An arginine on a strand of the bacterial ribonuclease VapC stands out in a site otherwise rich in acidic side chains and loop backbone. This surface is the target for an antibody Fv, whose residues are marked VH or VL and numbered sequentially along each chain. All structures and binding outcomes here are computed, and none comes from an experiment.

The target sequence is MTLLDTSALYALASDRDPRHREAVRIAGALAAEEEPLLLHTYILCEAFSLVHRRRGMQAALAMDSGLALHEIVVVDLPLHGRAVARQRSGDSARVSLVDAVSFVVMEDWGIDVAFAFDPDFERAGFRLRGGR

The starting design is VH: QVQLVESGGGVVQPGRSLRLSCAASGFTFSDSNMHWVRQTPDRGLEWVAIIRDNGKIKFYADSVKGRFTISRDNYKNTLYLQMNSLRAEDTAVYFCARSGSSFSMRSVMVYWGQGTLVTVSS VL: DIQMTQSPSTLSASVGDRVTITCRASQSVFNELAWYQQKPGKAPKLLIYKAKRLQTGVPSRFSGSGSGTEFTLTISGLQPDDFVTYYCLQYRGHKTFGQGTKVEIK

Computed backbone of the complex, before any changes:
Amino acid sequence: MTLLDTSALYALASDRDPRHREAVRIAGALAAEEEPLLLHTYILCEAFSLVHRRRGMQAALAMDSGLALHEIVVVDLPLHGRAVARQRSGDSARVSLVDAVSFVVMEDWGIDVAFAFDPDFERAGFRLRGGR
Amino acid sequence: QVQLVESGGGVVQPGRSLRLSCAASGFTFSDSNMHWVRQTPDRGLEWVAIIRDNGKIKFYADSVKGRFTISRDNYKNTLYLQMNSLRAEDTAVYFCARSGSSFSMRSVMVYWGQGTLVTVSS
Amino acid sequence: DIQMTQSPSTLSASVGDRVTITCRASQSVFNELAWYQQKPGKAPKLLIYKAKRLQTGVPSRFSGSGSGTEFTLTISGLQPDDFVTYYCLQYRGHKTFGQGTKVEIK
């Protein structure tokens, strides 16, 4: 199972993004491997809002319609609180709340790989499918 | 040829600690994700823990979380399991295993050692 | 943790028989299921991963099927060396084995 990050979703949804071709290649490899994908509801919110703002409502709806095939973790108040506590502890203080939730979910699910173009995953000790 | 040799098993009283070692050869140890798995005649196989090649990410079974610590020394090509607060149910043969993938920790165990026996008895 | 339940616990069969072993997960593991064989006094040997993919060097009489919560190992034409114990393993999350199935000669 691989965590699907906002940066990968945006790169897939925008053919003008410089990472688009690499994102499509990685998505094809994951599909060929039959690799299950997982995301959480803060990624959904962030990715939908970003695609809507940058590419319009039709692009956001198209991206959203494809996500039902993946495992989706609902961020509840206890999970939110654990992510905020991680932000307070220092090592995660520079990362976004969405990334902090991702790190907590990855630990809970035993996930060590993210599909992302975000170096904060690698800094946290996870592996990247994606850039930098 | 991949070889994994476990050591450090023995008889120990409940509540005490024990450290297992696994000496690795025949592959690039520093590129490999590594596991501990244990087995009893009654309960069969039980996965215990995994550690990433760089040692930064570790996952544990719920039965040992907070009591056991997996670690590695990539200079000595050695995997460790520190077992604290031992209980009778921790009695098992402990295997060291190498993942089939050097990339993801979510892969199967392909290469196994012969095991070392740990007995926790009063 | 995801609970894995194997059935049957023990299976009696003859050389040449076709047998099936079932493994059920307490929640979906998608295709992240493996099958292991273990001979007495030996370490486990990987047979099947990703529910249905044969590991290199495993005979084609072994096959896997299923997805989600229910999985089957099938052995078509049992050989003398196949009368041993089999385990399923889920690796979607923190890995869990089934309790095992011993295949005995009838």

At the outset, VH lies against target G125, F126 and R127 and the stretch from E107 to V113, while VL covers target M1, the segment from A32 to P36, and W109. Each variant is compared with the baseline, the best design up to that point.

The first swap, VL R53N, replaces a CDR-L2 arginine that forms a salt bridge with target E34 and a hydrogen bond to the backbone of A32. It is computed to be favorable and becomes the baseline. The asparagine makes no lasting contact, and VL K50 loses its salt bridge to target E35, but VH R106 and VL H94 gain hydrogen bonds to the backbone of target M1 and E107, respectively. The benefit may come from a resettling of the interface, since the local contacts do not explain it.

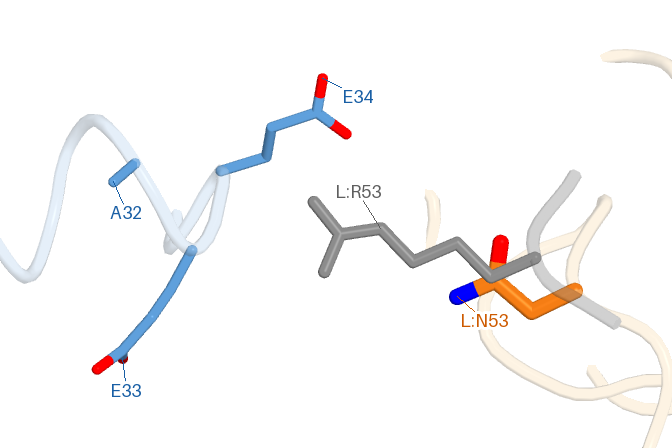
VL R53N is shown near target A32, E33 and E34, with the old side chain gray, the new one orange and target residues blue. Throughout, dashed lines are the polar contacts of just the one model drawn; only those that persist from model to model count as bonds in the text.

VH D53K/VL H94E reverses the charge of a CDR-H2 aspartate paired with target R127 and replaces the CDR-L3 histidine bonded to the E107 backbone. This variant is a far poorer predicted binder, and the baseline stands. The model cannot place it reliably. Lysine would face an arginine and glutamate an acidic helix, so repulsion is plausible at either position.

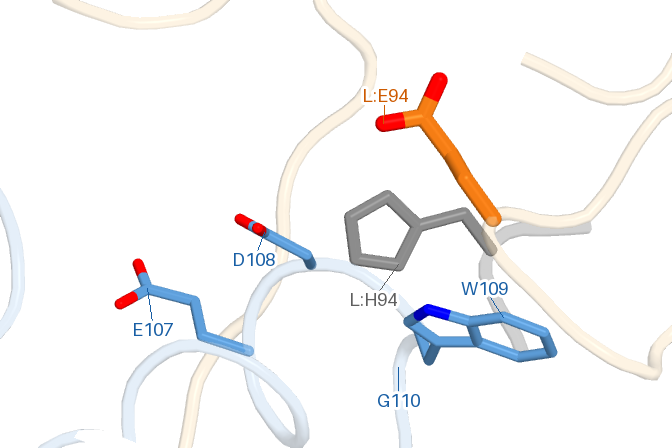
VL H94E is laid onto the earlier pose beside target E107, D108, W109 and G110.

VH R52K/K56D alters two CDR-H2 residues: R52 hydrogen-bonds to the backbone of target G125 and rests against R127, while K56 lies on G125. By the model, the variant is much less likely to bind, and it is dropped. No dependable pose emerges. Lysine keeps the charge of arginine but lacks its flat, hydrogen-bonding guanidinium group, which may matter, although the charge reversal at 56 could equally be responsible.

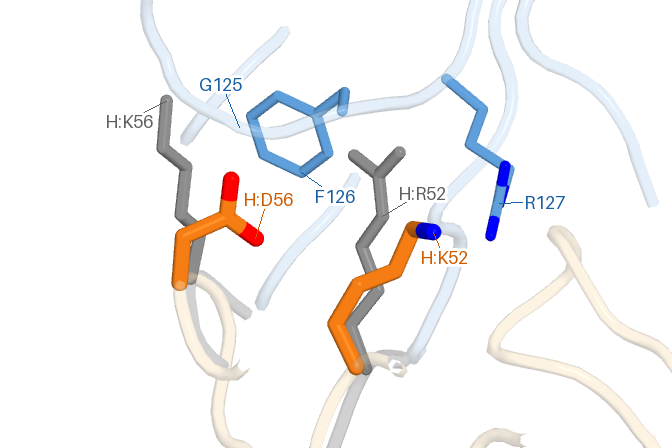
VH R52K/K56D is laid onto the earlier pose near target G125, F126 and R127.

In VH F59Q/VL G93H, the outgoing phenylalanine covers target E107, G110 and I111, and the glycine only grazes W109 and G110. The pair is computed to be strongly unfavorable and is not kept. With the placement uncertain, the cause could be the loss of an aromatic cover, crowding where glycine left room, or both.

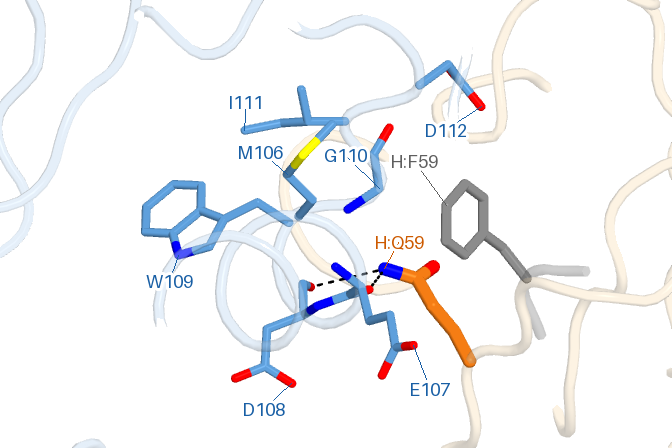
VH F59Q is shown against the target stretch from M106 to D112.

VH S104H replaces a CDR-H3 serine that hydrogen-bonds to target D112. The result is expected to be a much stronger binder and becomes the baseline. The histidine itself has no stable partner, but its neighbors rearrange: VH M105 leaves D112, VH R106 forms a salt bridge with it, and VH F103 trades target R127 for L30 and E35. The larger side chain probably acts through the shape of the loop, bringing a positive charge to the aspartate.

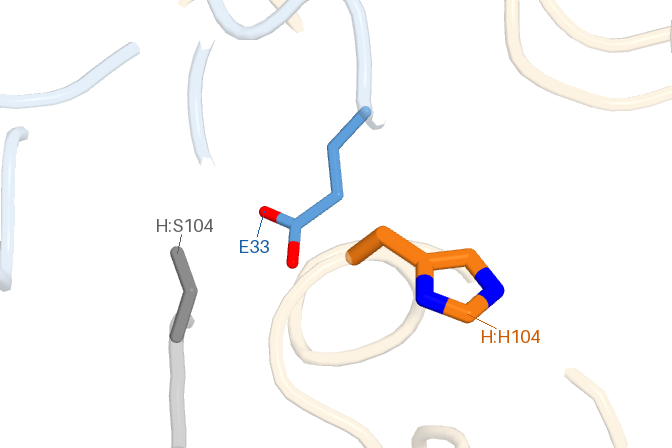
VH S104H is shown near target E33, with the old binder laid onto the new pose.

VH N33K/I57H changes a CDR-H1 asparagine now bonded to target D112 and a CDR-H2 isoleucine resting on G125 and F126. Predicted binding falls sharply, so the baseline is retained. The lysine does pair with D112, and the histidine bonds to the backbone of A124 and G125. However, VH F59 loses target I111, and VH R106 gives up its bonds to M1 and E35 while approaching R127. The new polar contacts seem to come at the expense of the surrounding fit.

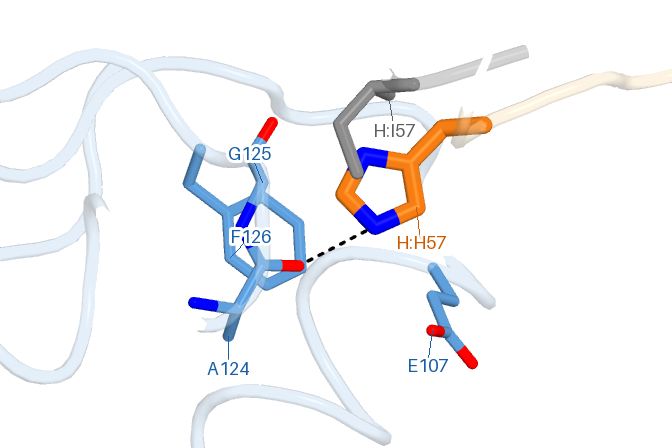
VH I57H is shown with target E107, A124, G125 and F126.

VH N33D changes only the asparagine bonded to target D112. It is a poorer predicted binder and is set aside. The aspartate gains a salt bridge with target R127 but sits close to the like-charged D112, and VH F103 slips off L30 and E35. An acid here apparently buys attraction at the price of repulsion.

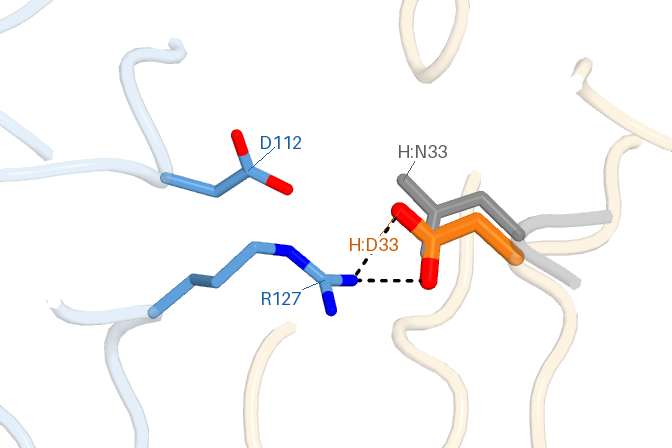
VH N33D is shown with target D112 and R127.

VH R52L/VL G93K replaces the arginine that bonds to the backbone of target G125 and F126 and lies along R127, together with the glycine near W109 and G110. The model rates this variant far less likely to bind, leaving the baseline unchanged. It yields no trustworthy pose. Leucine's side chain cannot hydrogen-bond, and lysine may not fit in place of glycine, but the two effects cannot be separated.

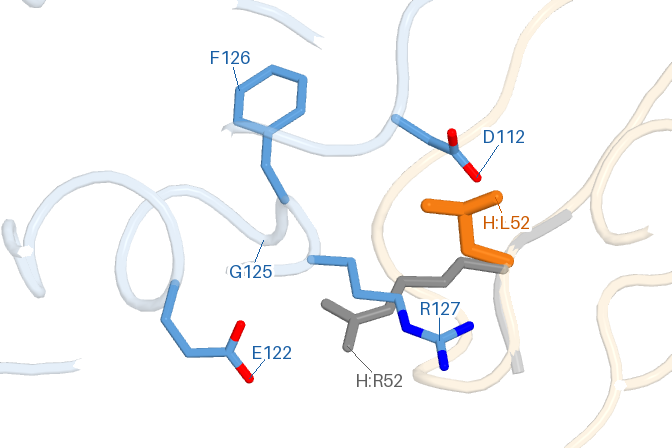
VH R52L is laid onto the earlier pose among target D112, E122, G125, F126 and R127.

VH F103L removes the CDR-H3 ring that spans target L30, E35, V113 and R129. The swap is computed to be unfavorable and is discarded. Leucine reaches only R127 and R129, and VH R106 loses its bonds to target M1 and E35. A smaller, branched side chain probably fills this broad patch less well.

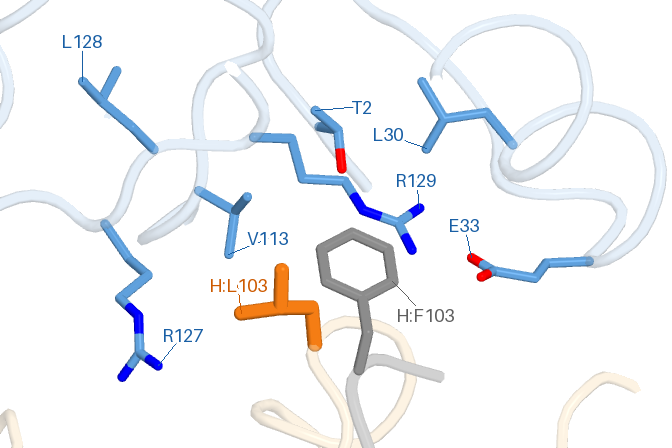
VH F103L is shown among target residues including L30, V113, R127 and R129.

VL R92D replaces a CDR-L3 arginine lying against target M1 and W109. This variant is expected to be a much weaker binder, and the baseline holds. Its position on the target is unresolved. Arginine can lay its long side chain across a tryptophan ring, whereas aspartate is short and brings negative charge to an already acidic surface.

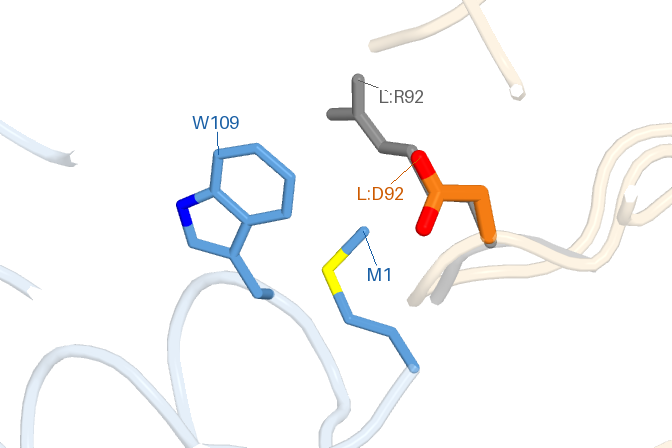
VL R92D is laid onto the earlier pose beside target M1 and W109.

VH I57F/VL H94I changes the isoleucine on target G125 and F126 and the histidine that, in this baseline, bonds to the D108 backbone. Together the swaps are computed to be highly unfavorable, and neither is kept. Phenylalanine retains only F126, the new isoleucine merely brushes D108 and W109, and VH F59 loses target I111. Excess bulk at VH 57 or the missing hydrogen bond at VL 94 could account for the decline.

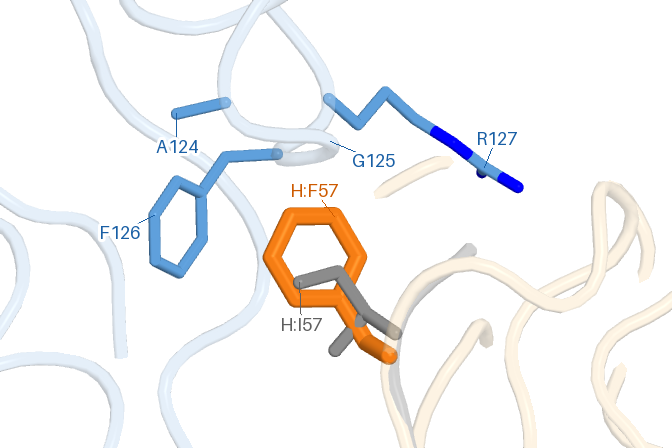
VH I57F is shown with target A124, G125, F126 and R127.

VL E32L replaces a CDR-L1 glutamate that bonds to the backbone of target M1, touches M1 and P36, and lies near the like-charged E35. Predicted binding is essentially unchanged, so the baseline stays. Leucine keeps the packing on M1 and P36, and relief from repulsion may roughly offset the lost hydrogen bond.

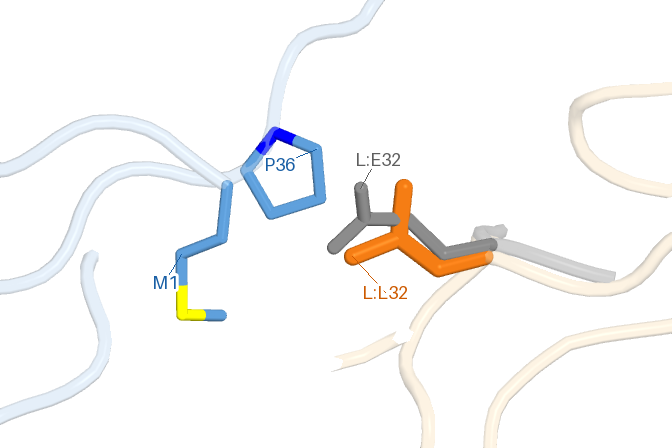
VL E32L is shown against target M1 and P36.

VL N31D changes the adjacent asparagine, which hydrogen-bonds to the backbone of target E34. The variant is far less likely to bind, by the model, and is rejected. No convincing pose is found. Although similar in size, aspartate lacks the amide's hydrogen-bond donor and would place a negative charge beside target E33, E34 and E35.

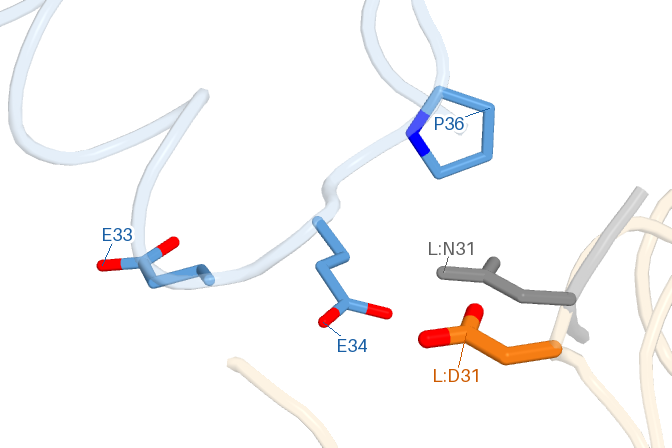
VL N31D is shown near target E33, E34 and P36.

VL E32L/H94Y again replaces the glutamate on target M1 and P36, along with the histidine bonded to the D108 backbone. This is a better predicted binder, and both swaps enter the baseline. Leucine packs as it did before, while tyrosine bonds to the backbone of target E107 and lies on W109 and G110. Because E32L alone made little difference, the gain most likely comes from tyrosine, which combines a hydrogen bond with aromatic packing.

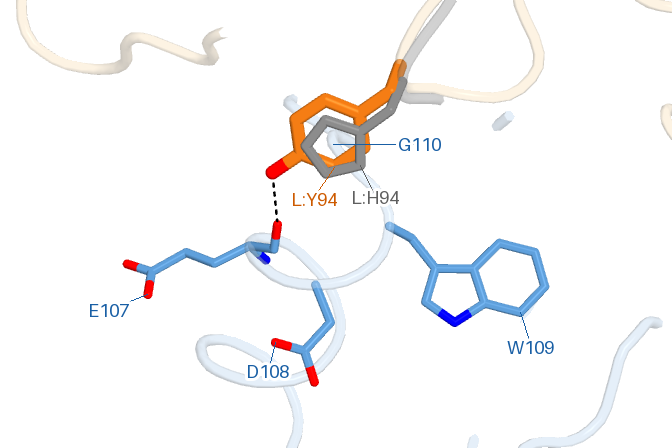
VL H94Y is shown with target E107, D108, W109 and G110.

VH N33D is then tested on the new baseline, where the asparagine still bonds to target D112. This time the swap is computed to be about neutral, and it is not adopted. Aspartate again pairs with target R127 while lying close to D112, and VH R106 loses its salt bridge to D112. The balance of attraction and repulsion appears to depend on the background, but in neither case is it a gain.

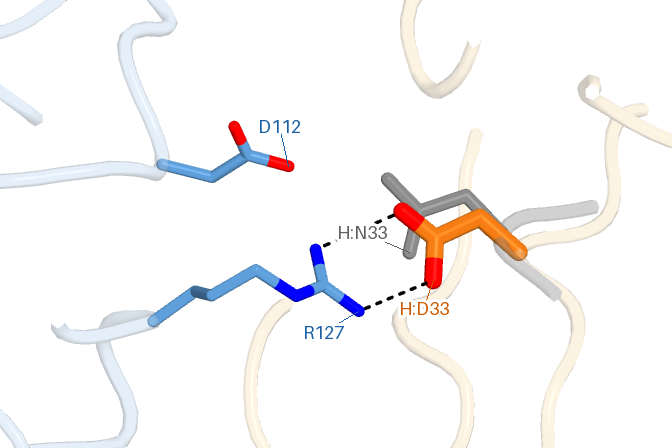
VH N33D is shown in the updated design with target D112 and R127.

VL N53K puts a positive charge back at a position where asparagine has no lasting contact. The variant is about as likely to bind as the baseline, by the model, and the asparagine remains. Lysine only skims target A32, E33 and E34, suggesting that proximity to acidic residues is not enough to make a charge useful.

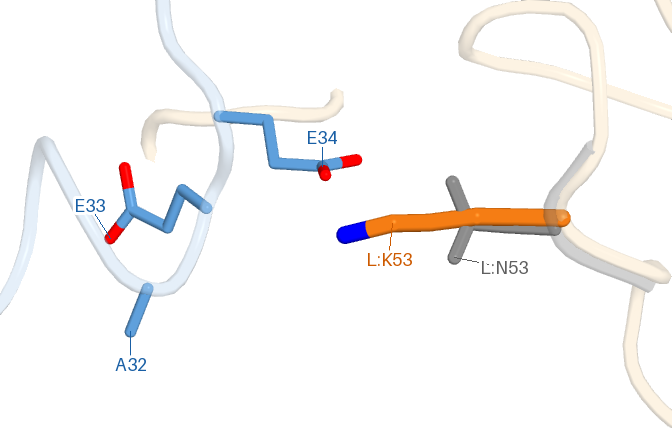
VL N53K is shown near target A32, E33 and E34.

VL Y94R replaces the tyrosine that bonds to the target E107 backbone and covers W109 and G110. It is expected to be a weaker binder and is not retained. Arginine bonds to the backbone of both E107 and D108 but loses the packing, which suggests that the tyrosine ring contributes something hydrogen bonds alone do not replace.

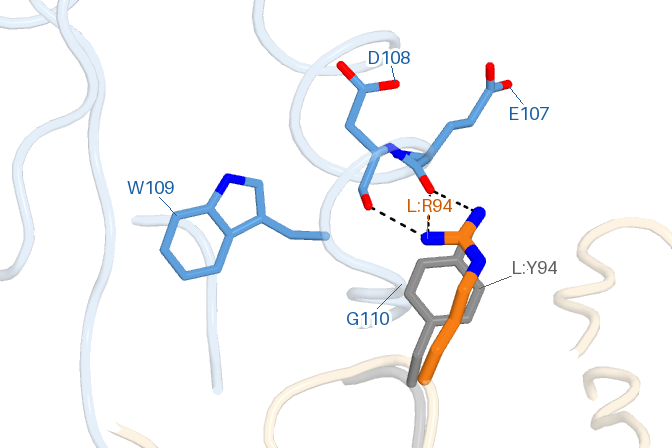
VL Y94R is shown with target E107, D108, W109 and G110.

The best design overall carries VH S104H and VL E32L/R53N/H94Y. It is a far better predicted binder than the starting Fv, and its interface is modelled with confidence.

Its sequence is VH: QVQLVESGGGVVQPGRSLRLSCAASGFTFSDSNMHWVRQTPDRGLEWVAIIRDNGKIKFYADSVKGRFTISRDNYKNTLYLQMNSLRAEDTAVYFCARSGSSFHMRSVMVYWGQGTLVTVSS VL: DIQMTQSPSTLSASVGDRVTITCRASQSVFNLLAWYQQKPGKAPKLLIYKAKNLQTGVPSRFSGSGSGTEFTLTISGLQPDDFVTYYCLQYRGYKTFGQGTKVEIK

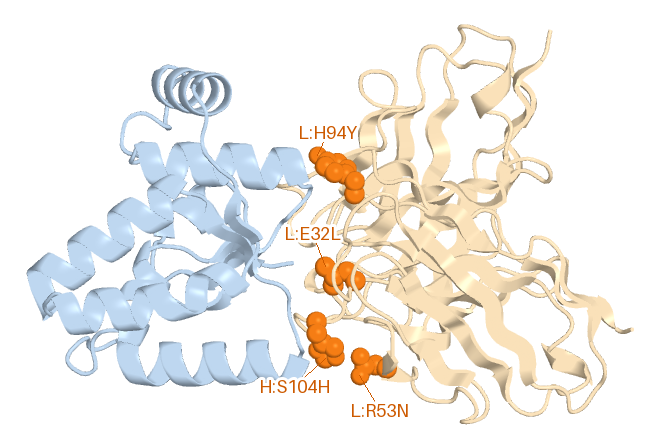
The final complex is shown with the target pale blue, the binder pale orange and the side chains that differ from the start as orange spheres.

For this target, the predictions favor aromatic coverage combined with carefully placed polar groups. Phenylalanine suits VH 103, against target V113, R127 and R129, and tyrosine suits VL 94, where it covers W109 and G110 while bonding to the E107 backbone. Histidine is favored at VH 104, apparently for its effect on CDR-H3, with VH R106 and a neutral VH N33 meeting target D112. VL 92 prefers a long arginine over aspartate beside W109, and VL 31 a neutral amide at the E34 backbone. VL 32 accepts glutamate or leucine, and VL 53 needs no positive charge.

In CDR-H2, the model supports keeping VH R52, K56 and I57 along target G125 and F126, VH D53 paired with R127, and VH F59 over G110 and I111. The same holds for the glycine at VL 93, though all of these were changed only in pairs, so their individual importance is uncertain. The predictions argue against new acids at VL 31 and 92, against giving up the rings at VH 103 and VL 94, and against assuming that an added salt bridge or hydrogen bond will repay the packing it disturbs.